The surface this binder covers on a deazaflavin-dependent nitroreductase from Alphaproteobacteria runs from the start of the target chain, across a helix and neighboring strands, into the surrounding loops. It is rich in aromatic and other nonpolar side chains, with a scattering of charged ones.

Target sequence: MAQPLWAKEHVKRYRETGGADGHIWTGFDGKGKFPCLLLTTKGRVSRKARTTPLIYGKDKAAFIIIGSQGGLPKHPKWYLNLQENPNVQVQIKADVFNASARTADAAERRRLWPMMSAIYPPYQEYQKKAIDHREIPVVILTRA

Starting minibinder, 72 residues: MTLRELNRELNALYNMVADVPKFRRLAERAKRRNARLAARYGIESETEESRRLKAVIDAIKQRYREEGDYPF

Folding the sequences together gives this model.
Amino acid sequence: MAQPLWAKEHVKRYRETGGADGHIWTGFDGKGKFPCLLLTTKGRVSRKARTTPLIYGKDKAAFIIIGSQGGLPKHPKWYLNLQENPNVQVQIKADVFNASARTADAAERRRLWPMMSAIYPPYQEYQKKAIDHREIPVVILTRA
Amino acid sequence: MTLRELNRELNALYNMVADVPKFRRLAERAKRRNARLAARYGIESETEESRRLKAVIDAIKQRYREEGDYPF
């Protein structure tokens, strides 16, 4: 399955401008201010790099992202990729760096989910949609 | 949710899905339905028909997300 065209265009503009266009996503209604990073993961089997724009939060030196997939019952492919290969590339504005990705444990999730839900309130509804299928993961990115 | 609030959601839906023609057409149909309800009942109305339209909007979003690798 391919990314939507608007997501591909978001990635392109983010890269071309060092995040000057794309670090703040305004949402589909044009009224939001959601900070985004670019996450690049590699599939072990596919050998294909996958770059995804994701809303992020900060927790000290770490960056926090959510594997919501809009509340769908299956995990996003980038999450499956980082479970197989936790070495990822991150771009935040003009800063491109390698990071180690891991899934937050239960205590970390209890602390970080409220922060991420405050940044992007639809995550609450997404968890309700997914509750009978999966727990939406909180992912912690630490600079390598 | 009022028909005014649904109009806002329909504009956001259109912006999300318009890159795929079948979903663009579904969003356009839902926008026309909301406009007809608003003309009939007033834009600040909340009716059973408006609640059913909200369900249609949510179904379109879900189908769109299921067909693609949805970010954010």

All structures and binding outcomes here are computed, and none has been checked by experiment.

At the start, the binder's first helix lays Ala12 and Met16 against target Phe28, and its third helix presents Tyr64 and Arg65. Its tail pairs Asp69 with target Arg50 and gathers Tyr70, Pro71 and Phe72 around target Trp6. Every substitution is made in the binder, and each design is compared with the parent sequence, the best one so far.

Would a design with aspartate 19 to glutamate and arginine 65 to tyrosine outcompete the parent sequence? No, it is predicted to lose. In the parent, the loop residue Asp19 hydrogen-bonds to the backbone of target Leu5, while Arg65 lies against target Gly70, Leu72 and Tyr126 and hydrogen-bonds to the last. The variant cannot be placed reliably, and neither substitution can be singled out.

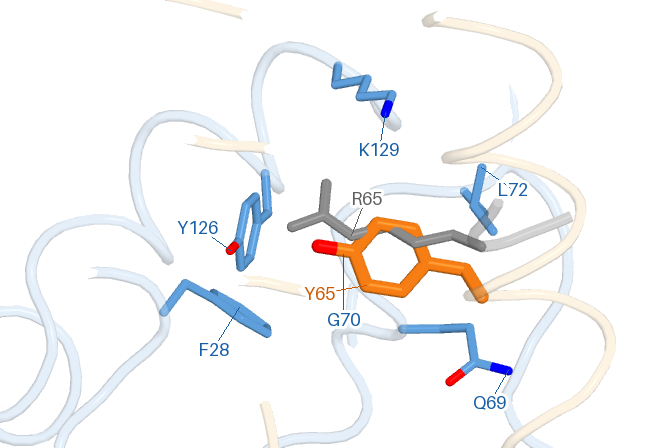
Arginine 65 to tyrosine, with the old side chain gray, the new one orange, and target residues including Gly70, Leu72 and Tyr126 blue. The close-ups each come from a single predicted structure, whose polar contacts are dashed; the text goes by what most predictions agree on, which may be fewer bonds.

How would you describe the impact of aspartate 69 to arginine and proline 71 to valine? Negative for binding, by prediction. Binder Asp69 forms a salt bridge with target Arg50, and Pro71 nestles among target Pro4, Trp6, Ala7 and Pro53. The new arrangement is uncertain, but reversing the charge could repel Arg50, and losing proline could loosen the tail.

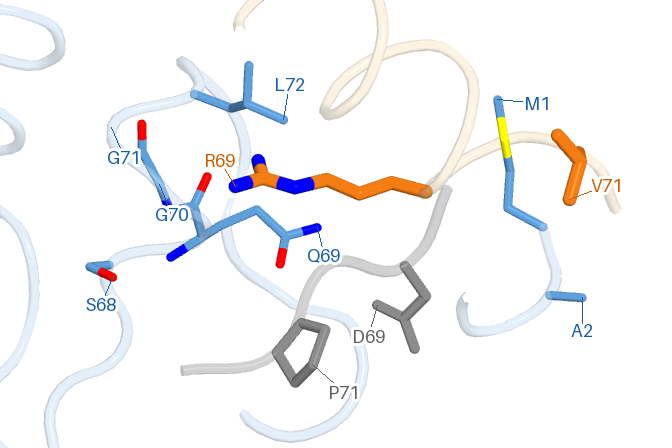
Aspartate 69 to arginine and proline 71 to valine, overlaid on the parent pose near target Met1, Ala2 and Gln69.

What's the binding verdict on glutamate 44 to aspartate? Favorable: stronger predicted binding. This loop position keeps its charge on a shorter side chain and has no lasting contact with the target in either form. Elsewhere, binder Phe72 loses touch with target Cys36. The contacts do not explain the gain, but Asp44 joins the parent sequence.

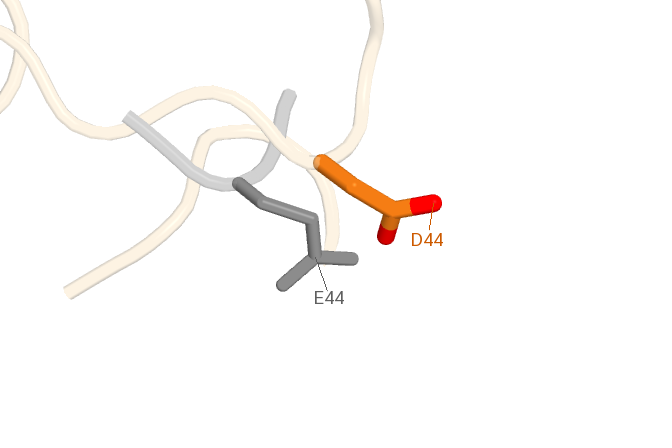
Glutamate 44 to aspartate, with no target residue near enough to draw.

What's the call on alanine 12 to leucine, glutamine 62 to leucine and tyrosine 70 to threonine: keep, cut, or indifferent? Cut; modelled binding worsens greatly. Binder Ala12 sits against target Phe28 and Asp29, Gln62 in the third helix hydrogen-bonds to target Lys129, and Tyr70 spans target Trp6, Phe28, Gln69 and Gly70. With no dependable structure for the variant, crowding, a lost hydrogen bond and a missing ring are all possible causes.

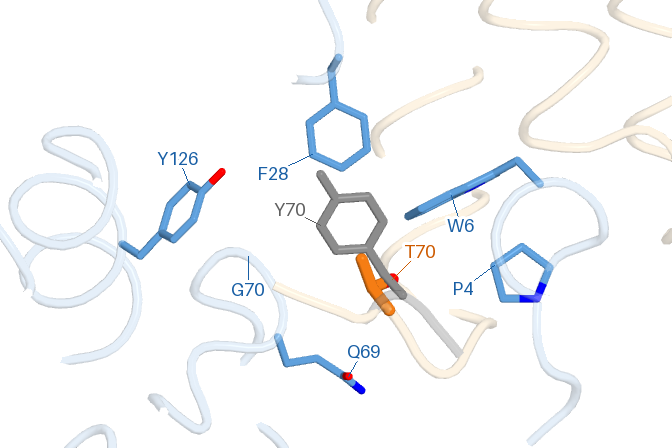
Tyrosine 70 to threonine, beside target Trp6, Phe28, Gln69 and Gly70.

What does aspartate 19 to glutamate, together with tyrosine 70 to threonine, do to affinity? It lowers the computed affinity sharply. The acid that meets target Leu5 grows longer, while the tail gives up an aromatic ring beside target Trp6 and Phe28. Where the new side chains settle is unresolved, as is each one's share of the loss.

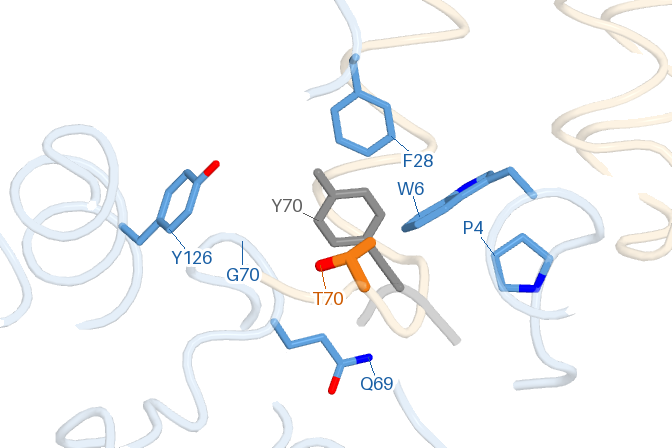
Tyrosine 70 to threonine, with target Pro4, Trp6 and Phe28 among its surroundings.

After aspartate 19 to glutamate and arginine 33 to tyrosine, how well does this binder bind? Far less well than before, the prediction says. Binder Arg33, in the second helix, has no regular partner on the target, whereas Asp19 holds the backbone of target Leu5. That points suspicion toward position 19, although no clear binding mode emerges and Tyr33 might disturb the binder's own fold.

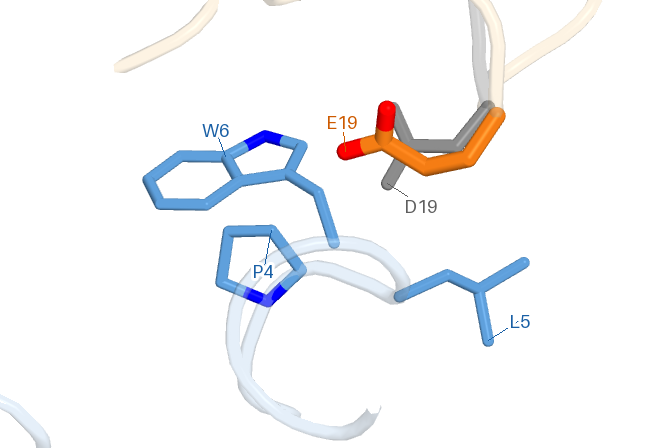
Aspartate 19 to glutamate, overlaid on the parent pose beside target Pro4, Leu5 and Trp6.

Would methionine 16 to glutamine, aspartate 69 to asparagine and tyrosine 70 to serine let a design outcompete the parent sequence? No, it is expected to lose by a wide margin. Binder Met16 and Tyr70 both cover target Phe28, and Asp69 complements the charge of target Arg50. The new contacts cannot be trusted, but the substitutions remove both nonpolar surface and a negative charge, and either could matter.

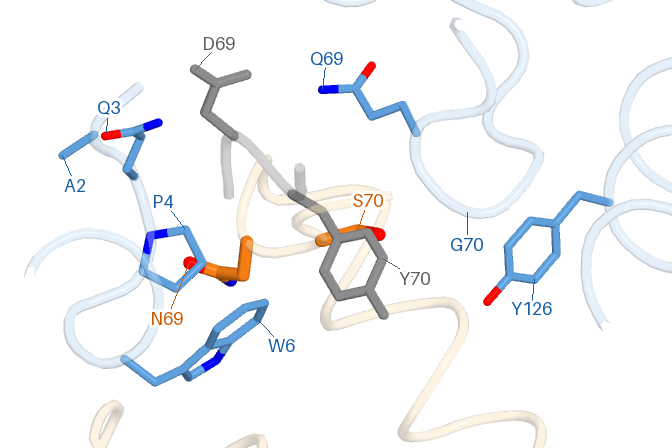
Aspartate 69 to asparagine and tyrosine 70 to serine, overlaid on the parent pose near target Ala2, Gln3 and Trp6.

What is the impact of glutamine 62 to isoleucine, aspartate 69 to tyrosine and phenylalanine 72 to asparagine? Strongly negative for predicted binding. The binder's last residue, Phe72, rests among target Trp6, Trp25, Leu54 and Ile55, a hydrophobic setting that probably suits asparagine poorly. The other substitutions remove the groups that engage target Lys129 and Arg50. The variant finds no convincing position, and the blame cannot be divided.

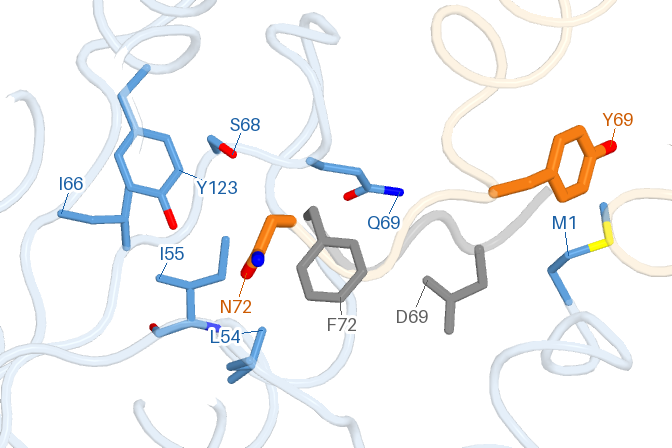
Aspartate 69 to tyrosine and phenylalanine 72 to asparagine, with target Met1, Leu54, Ile55 and Tyr123.

What's the verdict on methionine 16 to isoleucine? Unfavorable: much weaker predicted binding. Binder Met16 leans on target Phe28 and hydrogen-bonds through its backbone to target Trp6. Isoleucine is also hydrophobic, so shape is the likely issue: it branches next to the backbone, where methionine is slender and flexible. The modelled complex is too uncertain to confirm this.

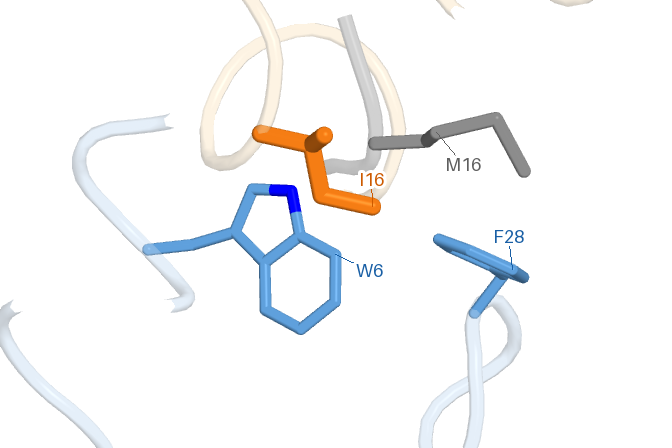
Methionine 16 to isoleucine, beside target Trp6 and Phe28.

Is aspartate 19 to glutamate, on its own, one to keep, cut, or shrug off? Cut; computed binding falls steeply. The charge is unchanged, so the extra methylene is enough to do harm in this parent sequence. It may upset the hydrogen bond to the backbone of target Leu5 in this setting, though there is no reliable structure to inspect.

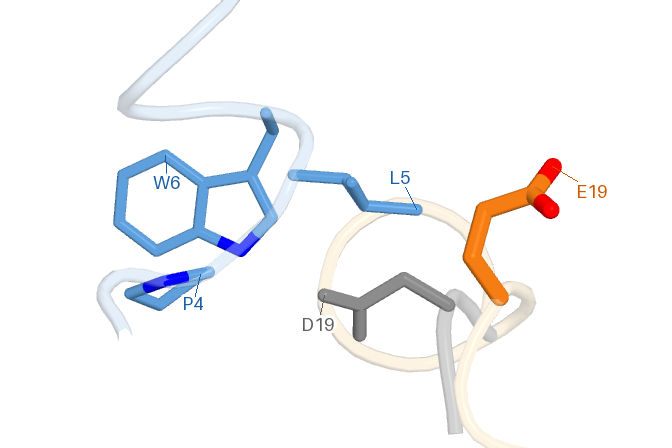
Aspartate 19 to glutamate, superimposed on the parent pose with target Pro4, Leu5 and Trp6.

What do alanine 12 to leucine and methionine 16 to leucine do to affinity? They are predicted to lower it greatly. These binder positions lie one helical turn apart, and both face target Phe28. Placing branched side chains at both may spoil a close fit around that ring, but the variant's placement is unclear and neither substitution is tested alone.

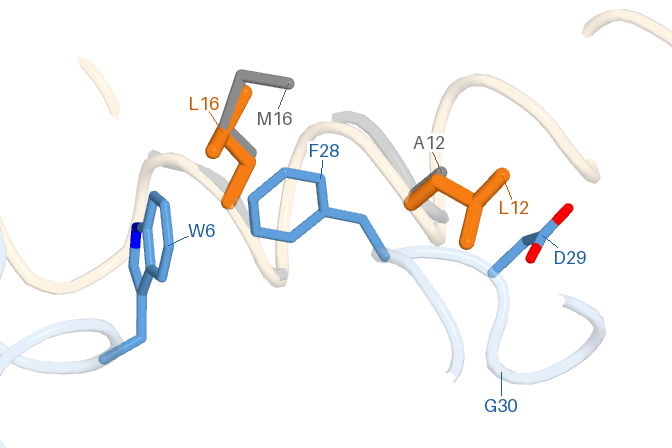
Alanine 12 to leucine and methionine 16 to leucine, overlaid on the parent pose near target Trp6, Phe28 and Asp29.

After aspartate 19 to glutamate and glycine 68 to phenylalanine, how well does the binder bind? Far better than before, according to the prediction. Binder Gly68 only grazes target Met1, Ala2 and Gln69, whereas Phe68 rests against target Pro4, and aromatic rings often pair well with proline. Binder Glu19 still touches target Leu5 but lacks the hydrogen bond to its backbone. Since Glu19 alone does badly in the same parent, Phe68 makes the difference, perhaps by anchoring the tail. Both substitutions are carried forward.

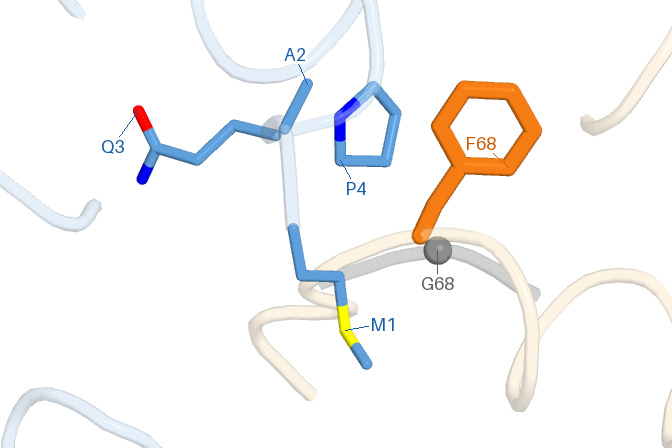
Glycine 68 to phenylalanine, beside target Met1, Ala2, Gln3 and Pro4.

Would a design with asparagine 15 to leucine and tyrosine 64 to arginine outcompete this parent sequence? No, it is predicted to fall far behind. Binder Asn15 hydrogen-bonds to the backbone of target Phe28, which a leucine side chain cannot do. Binder Tyr64 contacts target Pro4 and hydrogen-bonds to target Trp6, a setting that may not welcome a charge. Without a settled structure, either explanation remains open.

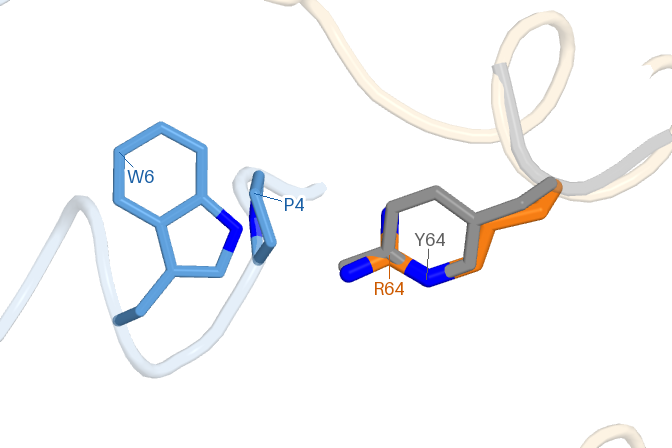
Tyrosine 64 to arginine, beside target Pro4 and Trp6.

How would you describe the impact of arginine 65 to phenylalanine? Negative for modelled binding. The substitution removes a positive charge near target Lys129, but Phe65 retains only the contact with target Leu72, giving up target Gly70 and the hydrogen bond to target Tyr126. That bond may matter more than relief from repulsion. Other contacts shift too: binder Glu67 and Phe68 pick up target Ala2, while binder Tyr64 leaves target Pro4.

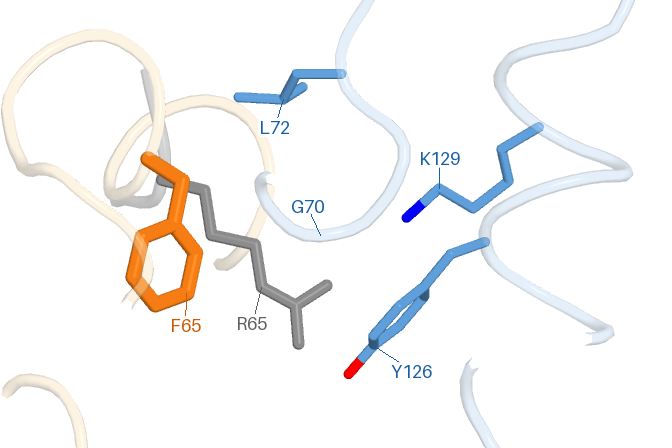
Arginine 65 to phenylalanine, with target Gly70, Leu72, Tyr126 and Lys129.

What's the binding verdict on isoleucine 43 to glutamate, arginine 65 to tyrosine and tyrosine 70 to threonine? Favorable: binding is expected to strengthen. Binder Tyr65 covers target Gln69, Gly70 and Leu72 and hydrogen-bonds to target Tyr126, with no positive charge beside target Lys129. The smaller Thr70 keeps target Trp6 and trades the old ring's other contacts for target Pro4. Loop position 43 makes no steady contact either way, while binder Glu19 gains hydrogen bonds to the backbone of target Leu5 and Trp6. All three substitutions are kept, with no separate credit. Tyr65 and Thr70 each appear in earlier losing designs, so their company seems to matter.

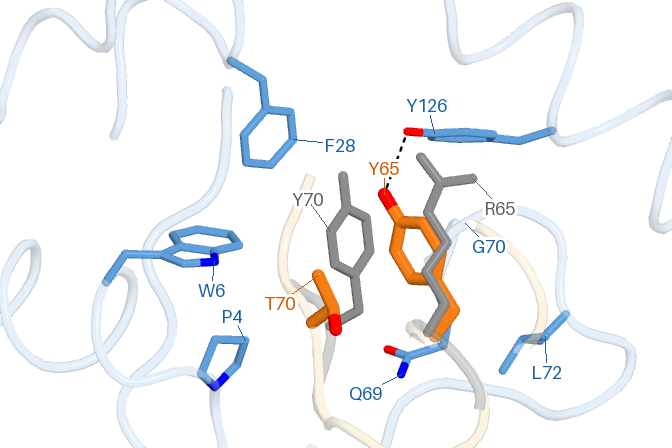
Arginine 65 to tyrosine and tyrosine 70 to threonine, with target Pro4, Trp6, Leu72 and Tyr126.

What's the call on aspartate 69 to phenylalanine: keep, cut, or indifferent? Cut; predicted binding is far worse. Binder Phe69 preserves the contacts with target Met1 and Gln3 and the backbone hydrogen bond with target Ala2, but the salt bridge to target Arg50 disappears. Binder Tyr65 also loses its hydrogen bond to target Tyr126. The charge pair plausibly helps position this whole end of the binder.

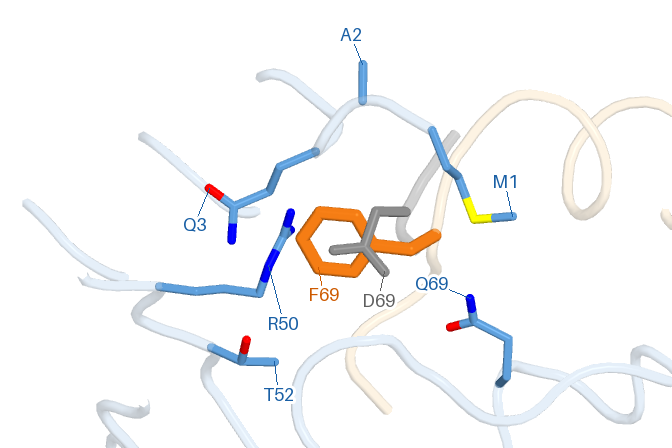
Aspartate 69 to phenylalanine, with target Met1, Ala2, Gln3 and Arg50.

The best design overall carries Glu19, Glu43, Asp44, Tyr65, Phe68 and Thr70. Its interface is modelled with confidence, and it is predicted to bind far better than the start.

Final sequence: MTLRELNRELNALYNMVAEVPKFRRLAERAKRRNARLAARYGEDSETEESRRLKAVIDAIKQRYYEEFDTPF

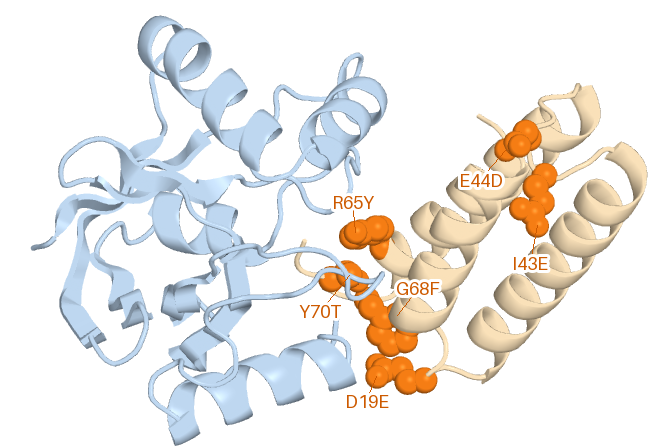
The whole final complex, with the target pale blue, the binder pale orange, and side chains that differ from the start as orange spheres.

Against this target, the predictions favor a binder tail with an aromatic ring at 68 for target Pro4, an acid at 69 for target Arg50, and Pro71 and Phe72 on the hydrophobic surface around target Trp6 and Pro53. Binder position 70 can be as small as threonine in the final setting. In the third helix, they favor side chains that both pack and hydrogen-bond, as Tyr64 and Tyr65 do. In the first, they favor small Ala12, polar Asn15 and unbranched Met16 around target Phe28, followed by an acid at 19 facing the backbone of target Leu5.

They argue against removing the charge at binder position 69, branching at 16, or a ring without a hydroxyl at 65. Glutamate at 19 fares well only alongside Phe68, so even a conservative substitution needs judging in the sequence that will carry it.